Side-chain substitutions in a minibinder against a bacterial phosphatase-like domain

The starting design was a 70-residue minibinder that presented two helices to its target, a beta-lactamase hydrolase-like protein phosphatase-like domain-containing protein from Pseudomonadota. All structures, and the effects of all substitutions, were computed rather than measured.

Target sequence: MTALLELTDTLSMAGQIQPADVAQLAAAGYETIICNRPDDEEPHQPSMDSIEEACAEAGVTFVRYPVTALTFPGDDLAAMDDAMNSGKKTLAYCRSGARSTNLWVATLAGEERQAAAVRAQQLGIPLSFVMQLG

Starting binder sequence: MSGKRRRKLIALYRLARYLSNSHKAVYELLRAWVEGKMELNEQTIADLEDLFNDMRIYIDEYERILKELS

Co-folded model of the target and the binder:
Amino acid sequence: MTALLELTDTLSMAGQIQPADVAQLAAAGYETIICNRPDDEEPHQPSMDSIEEACAEAGVTFVRYPVTALTFPGDDLAAMDDAMNSGKKTLAYCRSGARSTNLWVATLAGEERQAAAVRAQQLGIPLSFVMQLG
Amino acid sequence: MSGKRRRKLIALYRLARYLSNSHKAVYELLRAWVEGKMELNEQTIADLEDLFNDMRIYIDEYERILKELS
């Protein structure tokens, strides 16, 4: 299973997960899985449909919010704020975790955004997309 | 200059800025590794790959808009 990077007490982030990982995440207490990766970015990439199916079987809520370099931060950042910052144990994933981390920082403002940016930097995650938010 | 042409030039400016941001992130990751402040591991490699993919996306869009201006 892909390594998890803890962003907050309830939010972790990861690179691409597999359908088989979902049962382990559910057993670890994850209630929500967010996909920030469009289908078909790479050969052999699991579809969002296959991850959603595994989530349904495990009783985990699945949230679709794919973004690319041209579409960041998407068109409903309030929905990402609700999903990422709900207090439920949540995993967000994309290819490497960087888009999901940038989205998380983008959901916050003021001092909270600054603290989130520091956390991302401590984890070595590049914040190239957050800089688009002028 | 026409409004359509001006909008395309502004789009090129924004894409150039996005490209610059991605490349700066590449430099900062590699600098941190050179300075011994982070390990060059599988996560760092994936992050570099993502940044270069992003740069490719910005370059392709930049070239598309340039062709529309010529």
């Amino acid at each position: 299973m892909t390594a998890l990077l803890e962003l907050t007490d309830t939010l972790s982030m990861a690179g691409q997960i597999q359908p088989a990982d979902v049962a382990q995440l559910a057993a670890a207490g994850y209630e929500t899985i967010i996909c920030n990766r469009p289908d078909d970015e790479e050969p052999h990439q699991p579809s969002m449909d296959s991850i959603e199916e595994a989530c349904a079987e495990a009783g985990v809520t699945f949230v679709r919010y794919p973004v690319t370099a041209l579409t960041f931060p998407g068109d409903d950042l309030a929905a990402m704020d609700d999903a990422m910052n709900s207090g439920k144990k949540t995993l967000a994933y994309c290819r490497s975790g960087a888009r999901s981390t940038n989205l998380w920082v983008a959901t916050l403002a003021g001092e909270e955004r600054q603290a989130a940016a520091v956390r991302a930097q401590q984890l070595g995650i590049p914040l190239s997309f957050v800089m688009q938010l002028g | 200059m026409s409004g359509k042409r001006r909008r395309k030039l502004i789009a090129l400016y924004r894409l150039a800025r996005y490209l610059s941001n991605s490349h700066k992130a590449v430099y900062e990751l590699l600098r941190a590794w050179v300075e011994g402040k982070m390990e060059l591991n599988e996560q760092t490699i994936a992050d570099l790959e993502d940044l270069f993919n992003d740069m490719r996306i910005y370059i392709d869009e930049y070239e598309r808009i340039l062709k529309e201006l010529s």

The binder's second helix supplied most of the interface. Its Gln43, Ala46, Asp47, Glu49 and Asp50 formed a polar network with target Arg95 and Ser96, while Asp47 and Leu51 met target Pro126. Farther along, binder Asp54, Ile57, Tyr58 and Glu61 covered the target loop at Ala69 and Leu70. The first helix leaned against target Met131 and Gln132. This design served as the first lead.

1. The first candidate combined p.Tyr18Arg, p.Asn21Phe and p.Asp47Phe. Tyr18 had touched target Gln132 and Asn21 target Met131, while Asp47 had hydrogen-bonded to target Ser96 and rested on Pro126. The predicted result was a large gain in binding, and this candidate became the current lead. Phe47 spread across target Ser96, Ala98, Gly124, Ile125 and Pro126. Phe21 met target Met131 and Gln132, Arg18 added a hydrogen bond to the backbone of target Leu70, and binder Arg17 reached target Gln132. Covering a largely nonpolar patch with a ring instead of a carboxylate probably helped, although no substitution was isolated.

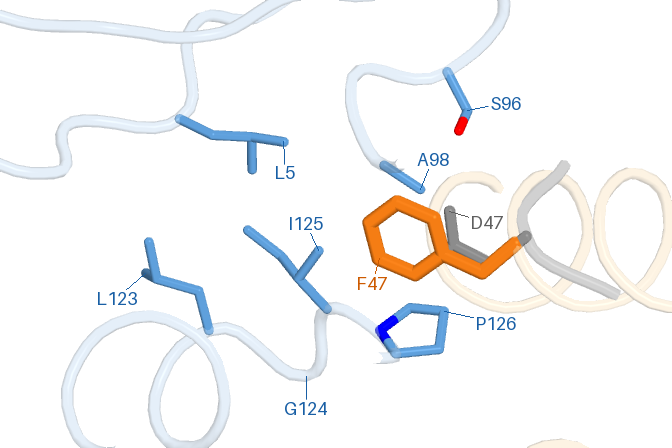
The p.Asp47Phe substitution, with the old side chain gray and the new one orange, beside target Ser96, Ala98 and Gly124 to Pro126 in blue. Here and below, any dashes link polar atoms that lie close in one sampled model; the text goes by what most predictions agree on, which may be fewer bonds.

2. The next candidate carried p.Arg18Trp, p.Asp54Leu and p.Ile57Phe. Arg18 had engaged target Leu70 and Gln132, Asp54 target Ala69 and Phe129, and Ile57 target Ala69 and Leu70. Predicted binding seemed far weaker than for the current lead. The binder could not be placed reliably, so no new contacts could be read. Bulky nonpolar groups may have crowded the target loop.

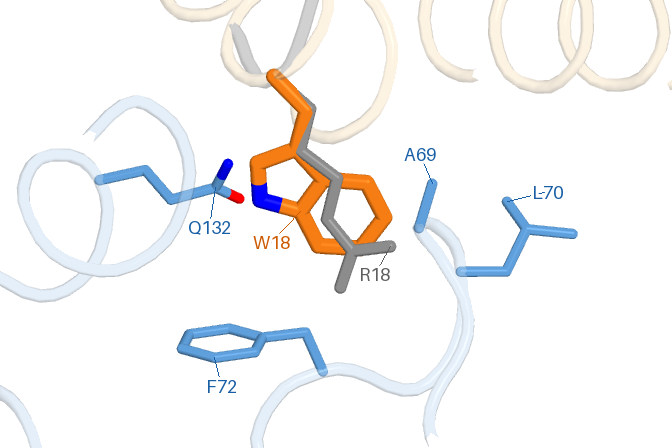
The p.Arg18Trp substitution, overlaid on the lead's pose, near target Leu70, Phe72 and Gln132.

3. Here p.Arg18Glu, p.Phe21Tyr and p.Leu51Ile replaced residues that had contacted, respectively, target Leu70 and Gln132, Met131 and Gln132, and Pro126. Taken as a set, they appeared to disfavor predicted binding strongly. No dependable arrangement of the complex emerged. A glutamate side chain cannot donate a hydrogen bond to a backbone carbonyl as arginine can, which was one possible cause.

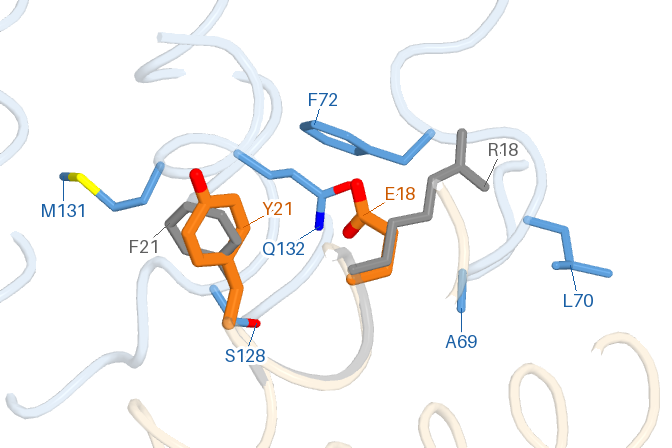
The p.Phe21Tyr and p.Arg18Glu substitutions, overlaid on the lead's pose, near target Leu70, Met131 and Gln132.

4. The substitutions p.Leu51Tyr, p.Asp54Glu and p.Tyr58Arg ran along the second helix. Leu51 had touched target Pro126, and Asp54 target Ala69 and Phe129. Tyr58 had covered target Ala69 and Leu70 while hydrogen-bonding to the Ala69 backbone and to Gln132. The set amounted to a severe downgrade in modelled binding, and the binder's position became uncertain. Longer side chains along this face may have prevented a close approach.

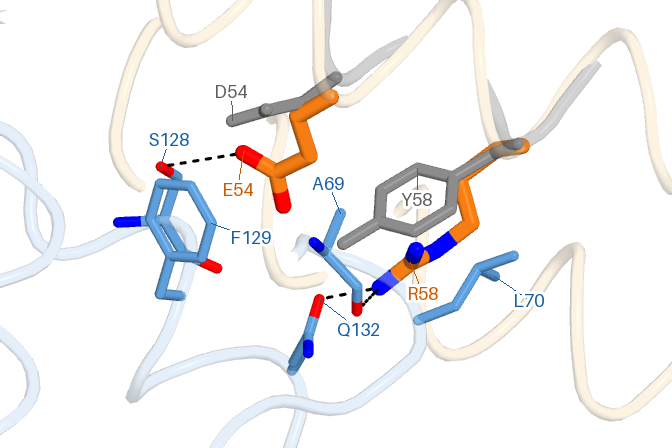
The p.Tyr58Arg and p.Asp54Glu substitutions with target Ala69, Leu70, Phe129 and Gln132.

5. This candidate introduced p.Phe21Trp, p.Asp54Glu and p.Glu61Tyr. Phe21 had lain against target Met131 and Gln132, Asp54 against target Ala69 and Phe129, and Glu61 against target Leu70. Under these substitutions, computed affinity moved sharply downward. Trp21 and Glu54 kept the same partners, and Glu54 added a hydrogen bond to target Ser128, but Tyr61 made no lasting contact. These modest differences did not explain so large a loss.

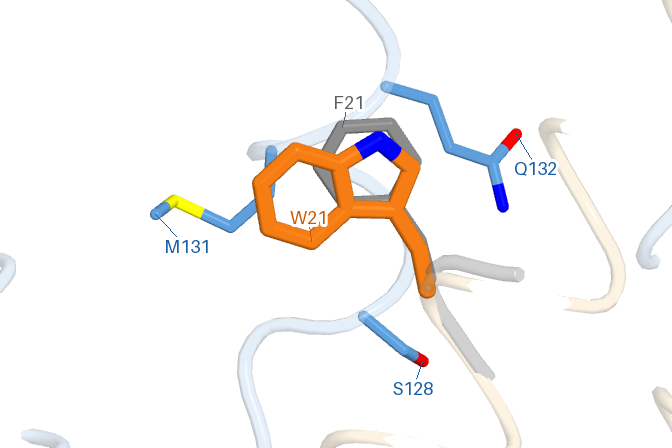
The p.Phe21Trp substitution beside target Ser128, Met131 and Gln132.

6. Next came p.Ala46Gly, p.Phe47Tyr and p.Tyr58Trp. The Ala46 backbone had bonded to target Arg95, Phe47 had covered the patch around target Ile125, and Tyr58 had bonded to target Ala69 and Gln132. The prediction was a large loss of binding relative to the current lead. Gly46 and Tyr47 preserved their contacts, while Trp58 reached target Phe129 but made neither hydrogen bond. Binder Leu29 left target Pro126, and binder Gln43 lost its bond to target Ser96. The missing bonds and glycine's tendency to loosen helices were plausible contributors.

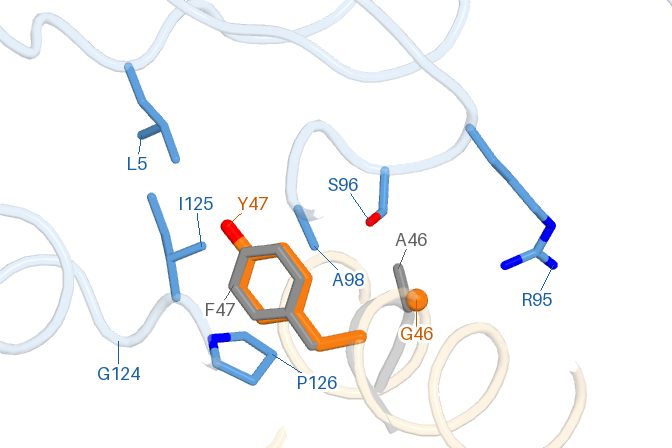
The p.Phe47Tyr and p.Ala46Gly substitutions with target Arg95, Ser96, Ile125 and Pro126.

7. Another candidate joined p.Ser22Gly and p.Gln43Arg to p.Tyr58Trp. Ser22 had grazed target Ser128, Gln43 had touched target Leu5 and bonded to the Ser96 backbone, and Tyr58 had linked target Ala69, Leu70 and Gln132. Modelled binding seemed much weaker than for the current lead. Arg43 retained only target Leu5. Trp58 kept the bond to target Ala69 and met Phe129, but gave up Leu70 and Gln132. A new bond from binder Arg18 to the target Ala69 backbone apparently did not compensate.

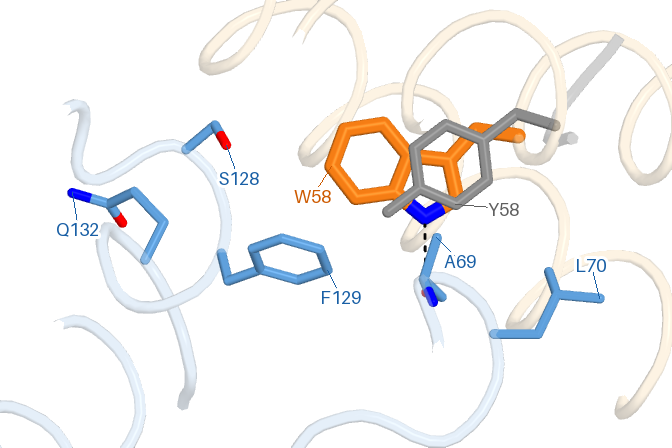
The p.Tyr58Trp substitution among target Ala69, Leu70, Phe129 and Gln132.

8. The following set was p.Ala25Pro, p.Leu29Ile and p.Ile57Arg. Ala25 had brushed target Pro126 and Ser128, Leu29 had met target Pro126, and Ile57 had rested on target Ala69 and Leu70. Together, the substitutions appeared to disfavor predicted binding. Pro25 settled against target Pro126 as Ile29 withdrew, and Arg57 formed a salt bridge with target Glu41, touching Thr68 and Ala69 but no longer Leu70. Strain from a proline within the helix may have outweighed the new charge pair.

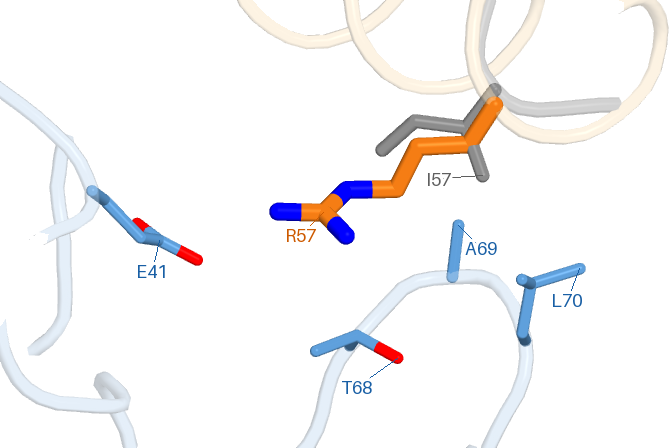
The p.Ile57Arg substitution with target Glu41, Thr68, Ala69 and Leu70.

9. The substitutions p.Met38Gln and p.Leu40Val lay in the binder's connecting loop, and p.Tyr62Gln in its second helix. Met38 had just reached target Gly124, and the others had made no persistent contact. The set amounted to an upgrade in predicted binding and became the current lead. Gln38 still only skimmed target Gly124, Val40 and Gln62 stayed off the interface, and binder Arg17 and Leu29 lost their packing against target Gln132 and Pro126, respectively. The contacts did not explain the gain, which may have arisen within the binder's own fold.

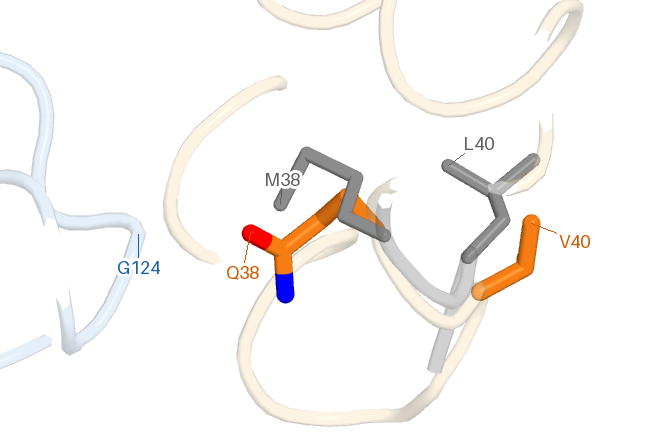
The p.Met38Gln and p.Leu40Val substitutions, shown with target Gly124.

10. The new lead received p.Glu35Leu, p.Gln43Arg and p.Phe47Tyr. Glu35 had lacked a regular partner, Gln43 had engaged target Leu5 and Ser96, and Phe47 had covered the target's Ile125 patch. Expected affinity moved downward. Leu35 remained uninvolved, Arg43 bonded to the backbone of target Leu123 instead of Ser96, and Tyr47 lost target Gly124. Either the redirected bond or the added hydroxyl could have been responsible.

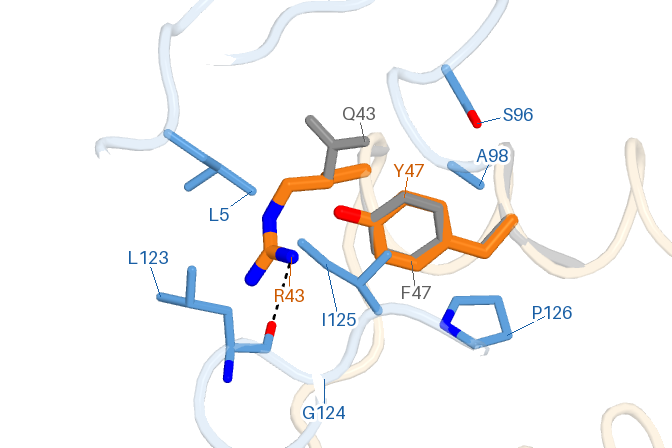
The p.Phe47Tyr and p.Gln43Arg substitutions near target Leu5, Ser96, Leu123 and Pro126.

11. This candidate shortened side chains through p.Gln43Ala, p.Phe47Ala and p.Glu61Asp. The originals had contacted, respectively, target Leu5 and Ser96, the Ile125 patch, and Leu70. The computed result was a large loss of binding against the current lead. Ala43 disengaged and Ala47 reached only target Pro126, whereas Asp61 retained target Leu70. Uncovering the surface around target Ser96 was the likeliest cost.

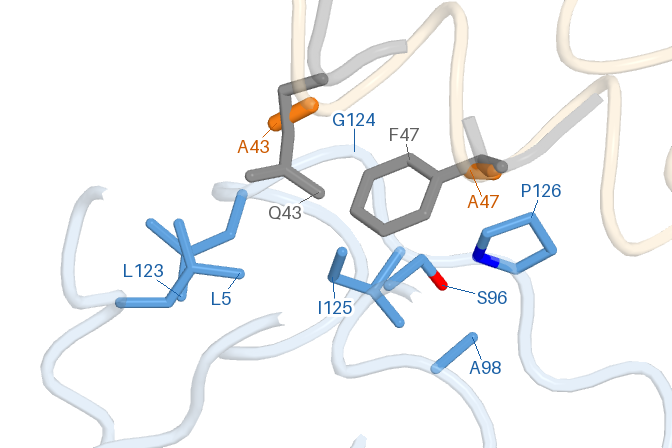
The p.Phe47Ala and p.Gln43Ala substitutions with target Leu5, Ser96, Ile125 and Pro126.

12. The next set comprised p.Ala25Glu, p.Phe47Val and p.Asp50Asn. Ala25 had grazed target Pro126 and Ser128, Phe47 had occupied its patch, and Asp50 had formed a salt bridge with target Arg95 and a hydrogen bond to Ser96. Predicted binding strength seemed far below that of the current lead. Glu25 pressed closer to the same neighbors, and binder Arg18 bonded to the target Phe72 backbone. However, Val47 touched only target Pro126, Asn50 merely hydrogen-bonded to target Arg95, and binder Gln43 and Ala46 lost their contacts. Removing both ring and charge probably loosened this end of the helix.

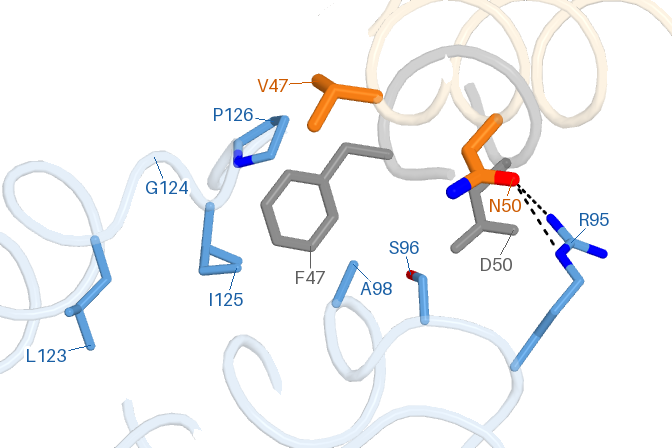
The p.Phe47Val and p.Asp50Asn substitutions beside target Arg95, Ser96 and Pro126.

13. Here p.Phe21Asn accompanied p.Glu49Asn and p.Asp50Gln. Phe21 had met target Met131 and Gln132, and both acids had paired with target Arg95. As a group, the substitutions appeared to disfavor modelled binding heavily. Asn21 kept only target Met131, Asn49 scarcely reached target Arg95, and Gln50 bonded to that arginine but not to target Ser96. Binder Arg17 and Ala46 also lost hydrogen bonds. Neutral amides seemed poor replacements for the salt bridges, though the missing ring could have contributed.

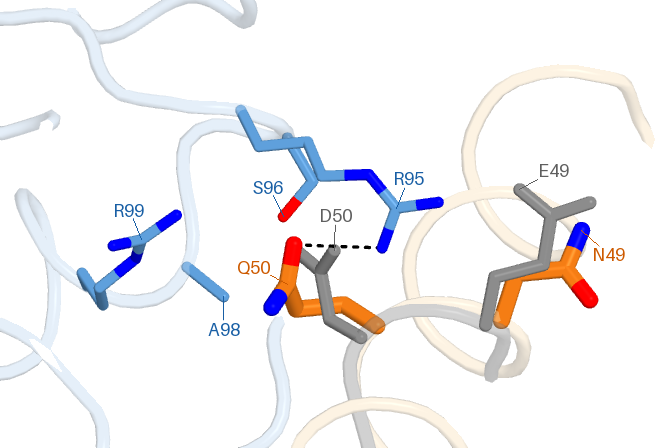
The p.Asp50Gln and p.Glu49Asn substitutions near target Arg95, Ser96 and Arg99.

14. The substitutions p.Gln43Val, p.Glu49Gln and p.Leu51Ala altered the respective partners of target Leu5 and Ser96, Arg95, and Pro126. They represented a downgrade in expected binding. Val43 held target Leu5 without bonding to Ser96, Gln49 replaced the salt bridge with a hydrogen bond, and Ala51 fell out of contact. These losses presumably outweighed new packing of binder Arg17 on target Gln132 and binder Phe21 on target Ser128.

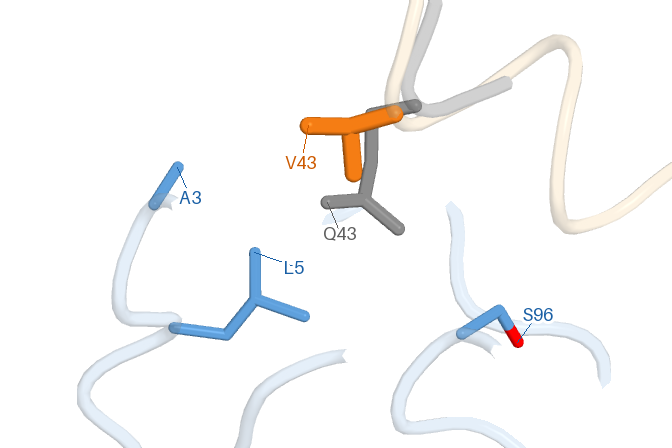
The p.Gln43Val substitution with target Ala3, Leu5 and Ser96.

15. Another candidate carried p.Phe21Ala, p.Gln38Tyr and p.Leu51Met. Phe21 had covered target Met131 and Gln132, Gln38 had skimmed target Gly124, and Leu51 had met target Pro126. Under this combination, predicted affinity declined. Met51 kept its partner and Tyr38 bonded to the target Gln121 backbone, but Ala21 lost target Met131, and binder Arg17 and Tyr58 lost their hydrogen bonds to target Gln132. The phenyl ring may have helped to organize that corner.

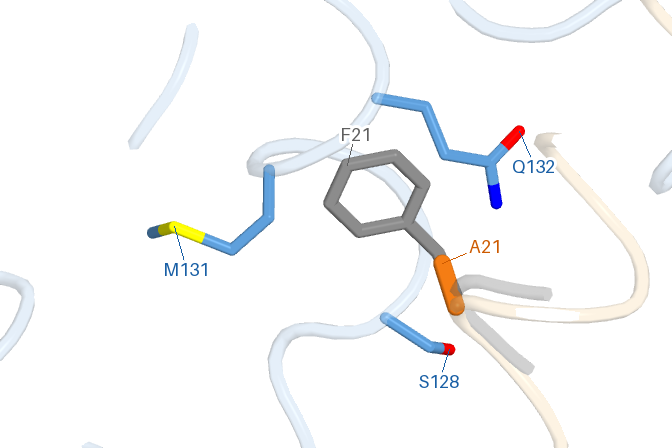
The p.Phe21Ala substitution beside target Ser128, Met131 and Gln132.

16. This set consisted of p.Arg18Glu, p.Ala46Thr and p.Phe47Asp. Arg18 had rested on target Gln132, the Ala46 backbone had bonded to target Arg95, and Phe47 had covered the target's Ile125 patch. The predicted result was a steep loss of binding relative to the current lead. The complex was too uncertain for contacts to be assigned. Placing carboxylates by a nonpolar patch and near backbone carbonyls was probably unfavorable.

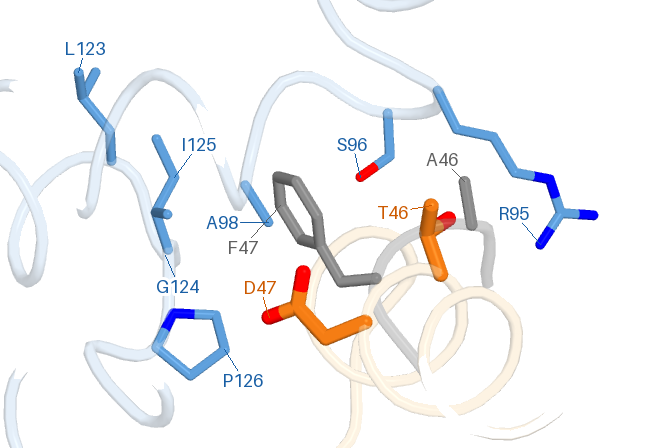
The p.Phe47Asp and p.Ala46Thr substitutions with target Arg95, Ser96, Ile125 and Pro126.

17. The substitutions p.Phe21His, p.Phe47Tyr and p.Asp54Asn roughly preserved the shapes that had met, respectively, target Met131 and Gln132, the Ile125 patch, and Ala69 and Phe129. Computed binding seemed weaker than for the current lead. Each new residue kept those partners, but binder Arg17 and Tyr58 lost their bonds to target Gln132, and binder Gln43 left target Leu5. Small chemical differences may have disturbed neighboring contacts.

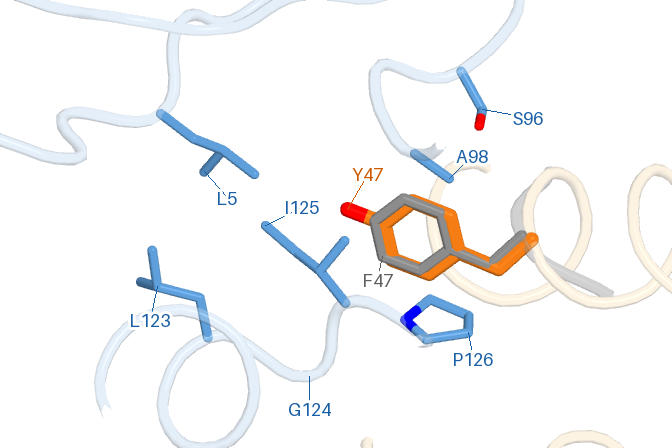
The p.Phe47Tyr substitution among target Ser96, Ala98 and Gly124 to Pro126.

The best design overall was candidate 9, which carried p.Tyr18Arg, p.Asn21Phe and p.Asp47Phe together with p.Met38Gln, p.Leu40Val and p.Tyr62Gln. Its interface was modelled with confidence, and its predicted binding was far better than that of the starting design.

Final binder sequence: MSGKRRRKLIALYRLARRLSFSHKAVYELLRAWVEGKQEVNEQTIAFLEDLFNDMRIYIDEQERILKELS

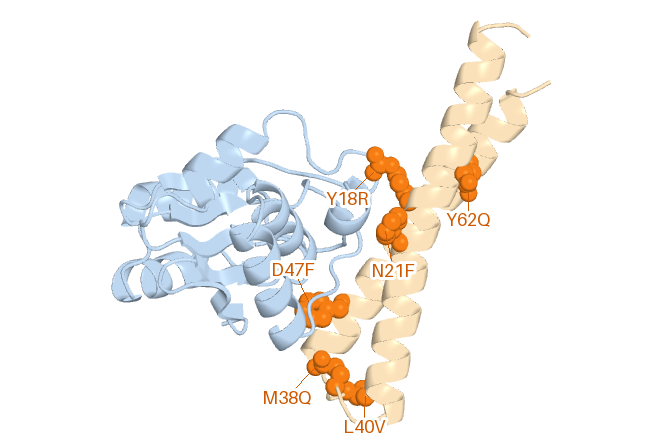
The whole final complex, with the target pale blue, the binder pale orange and the side chains that differ from the start as orange spheres.

Because substitutions always came in groups, the preferences of single positions remained inferences. The predictions favored phenylalanine at binder position 47, over target Ser96, Ala98 and Gly124 to Pro126, and acids at binder positions 49 and 50, opposite target Arg95. Binder Gln43 and Ala46 supported this region with hydrogen bonds, and Leu51 with nonpolar packing. Around target Met131 and Gln132, the favored binder residues were Arg17, Arg18 and Phe21. Binder Tyr58 tied that site to target Ala69 and Leu70, flanked by a short Asp54, a nonpolar Ile57 and Glu61.

The predictions disfavored candidates that made binder Phe21 or Phe47 smaller, larger or more polar, neutralized the acids facing target Arg95, replaced binder Arg18, Asp54 or Tyr58, or put glycine or proline in a helix. New polar contacts at the rim did not rescue candidates that had given up central ones.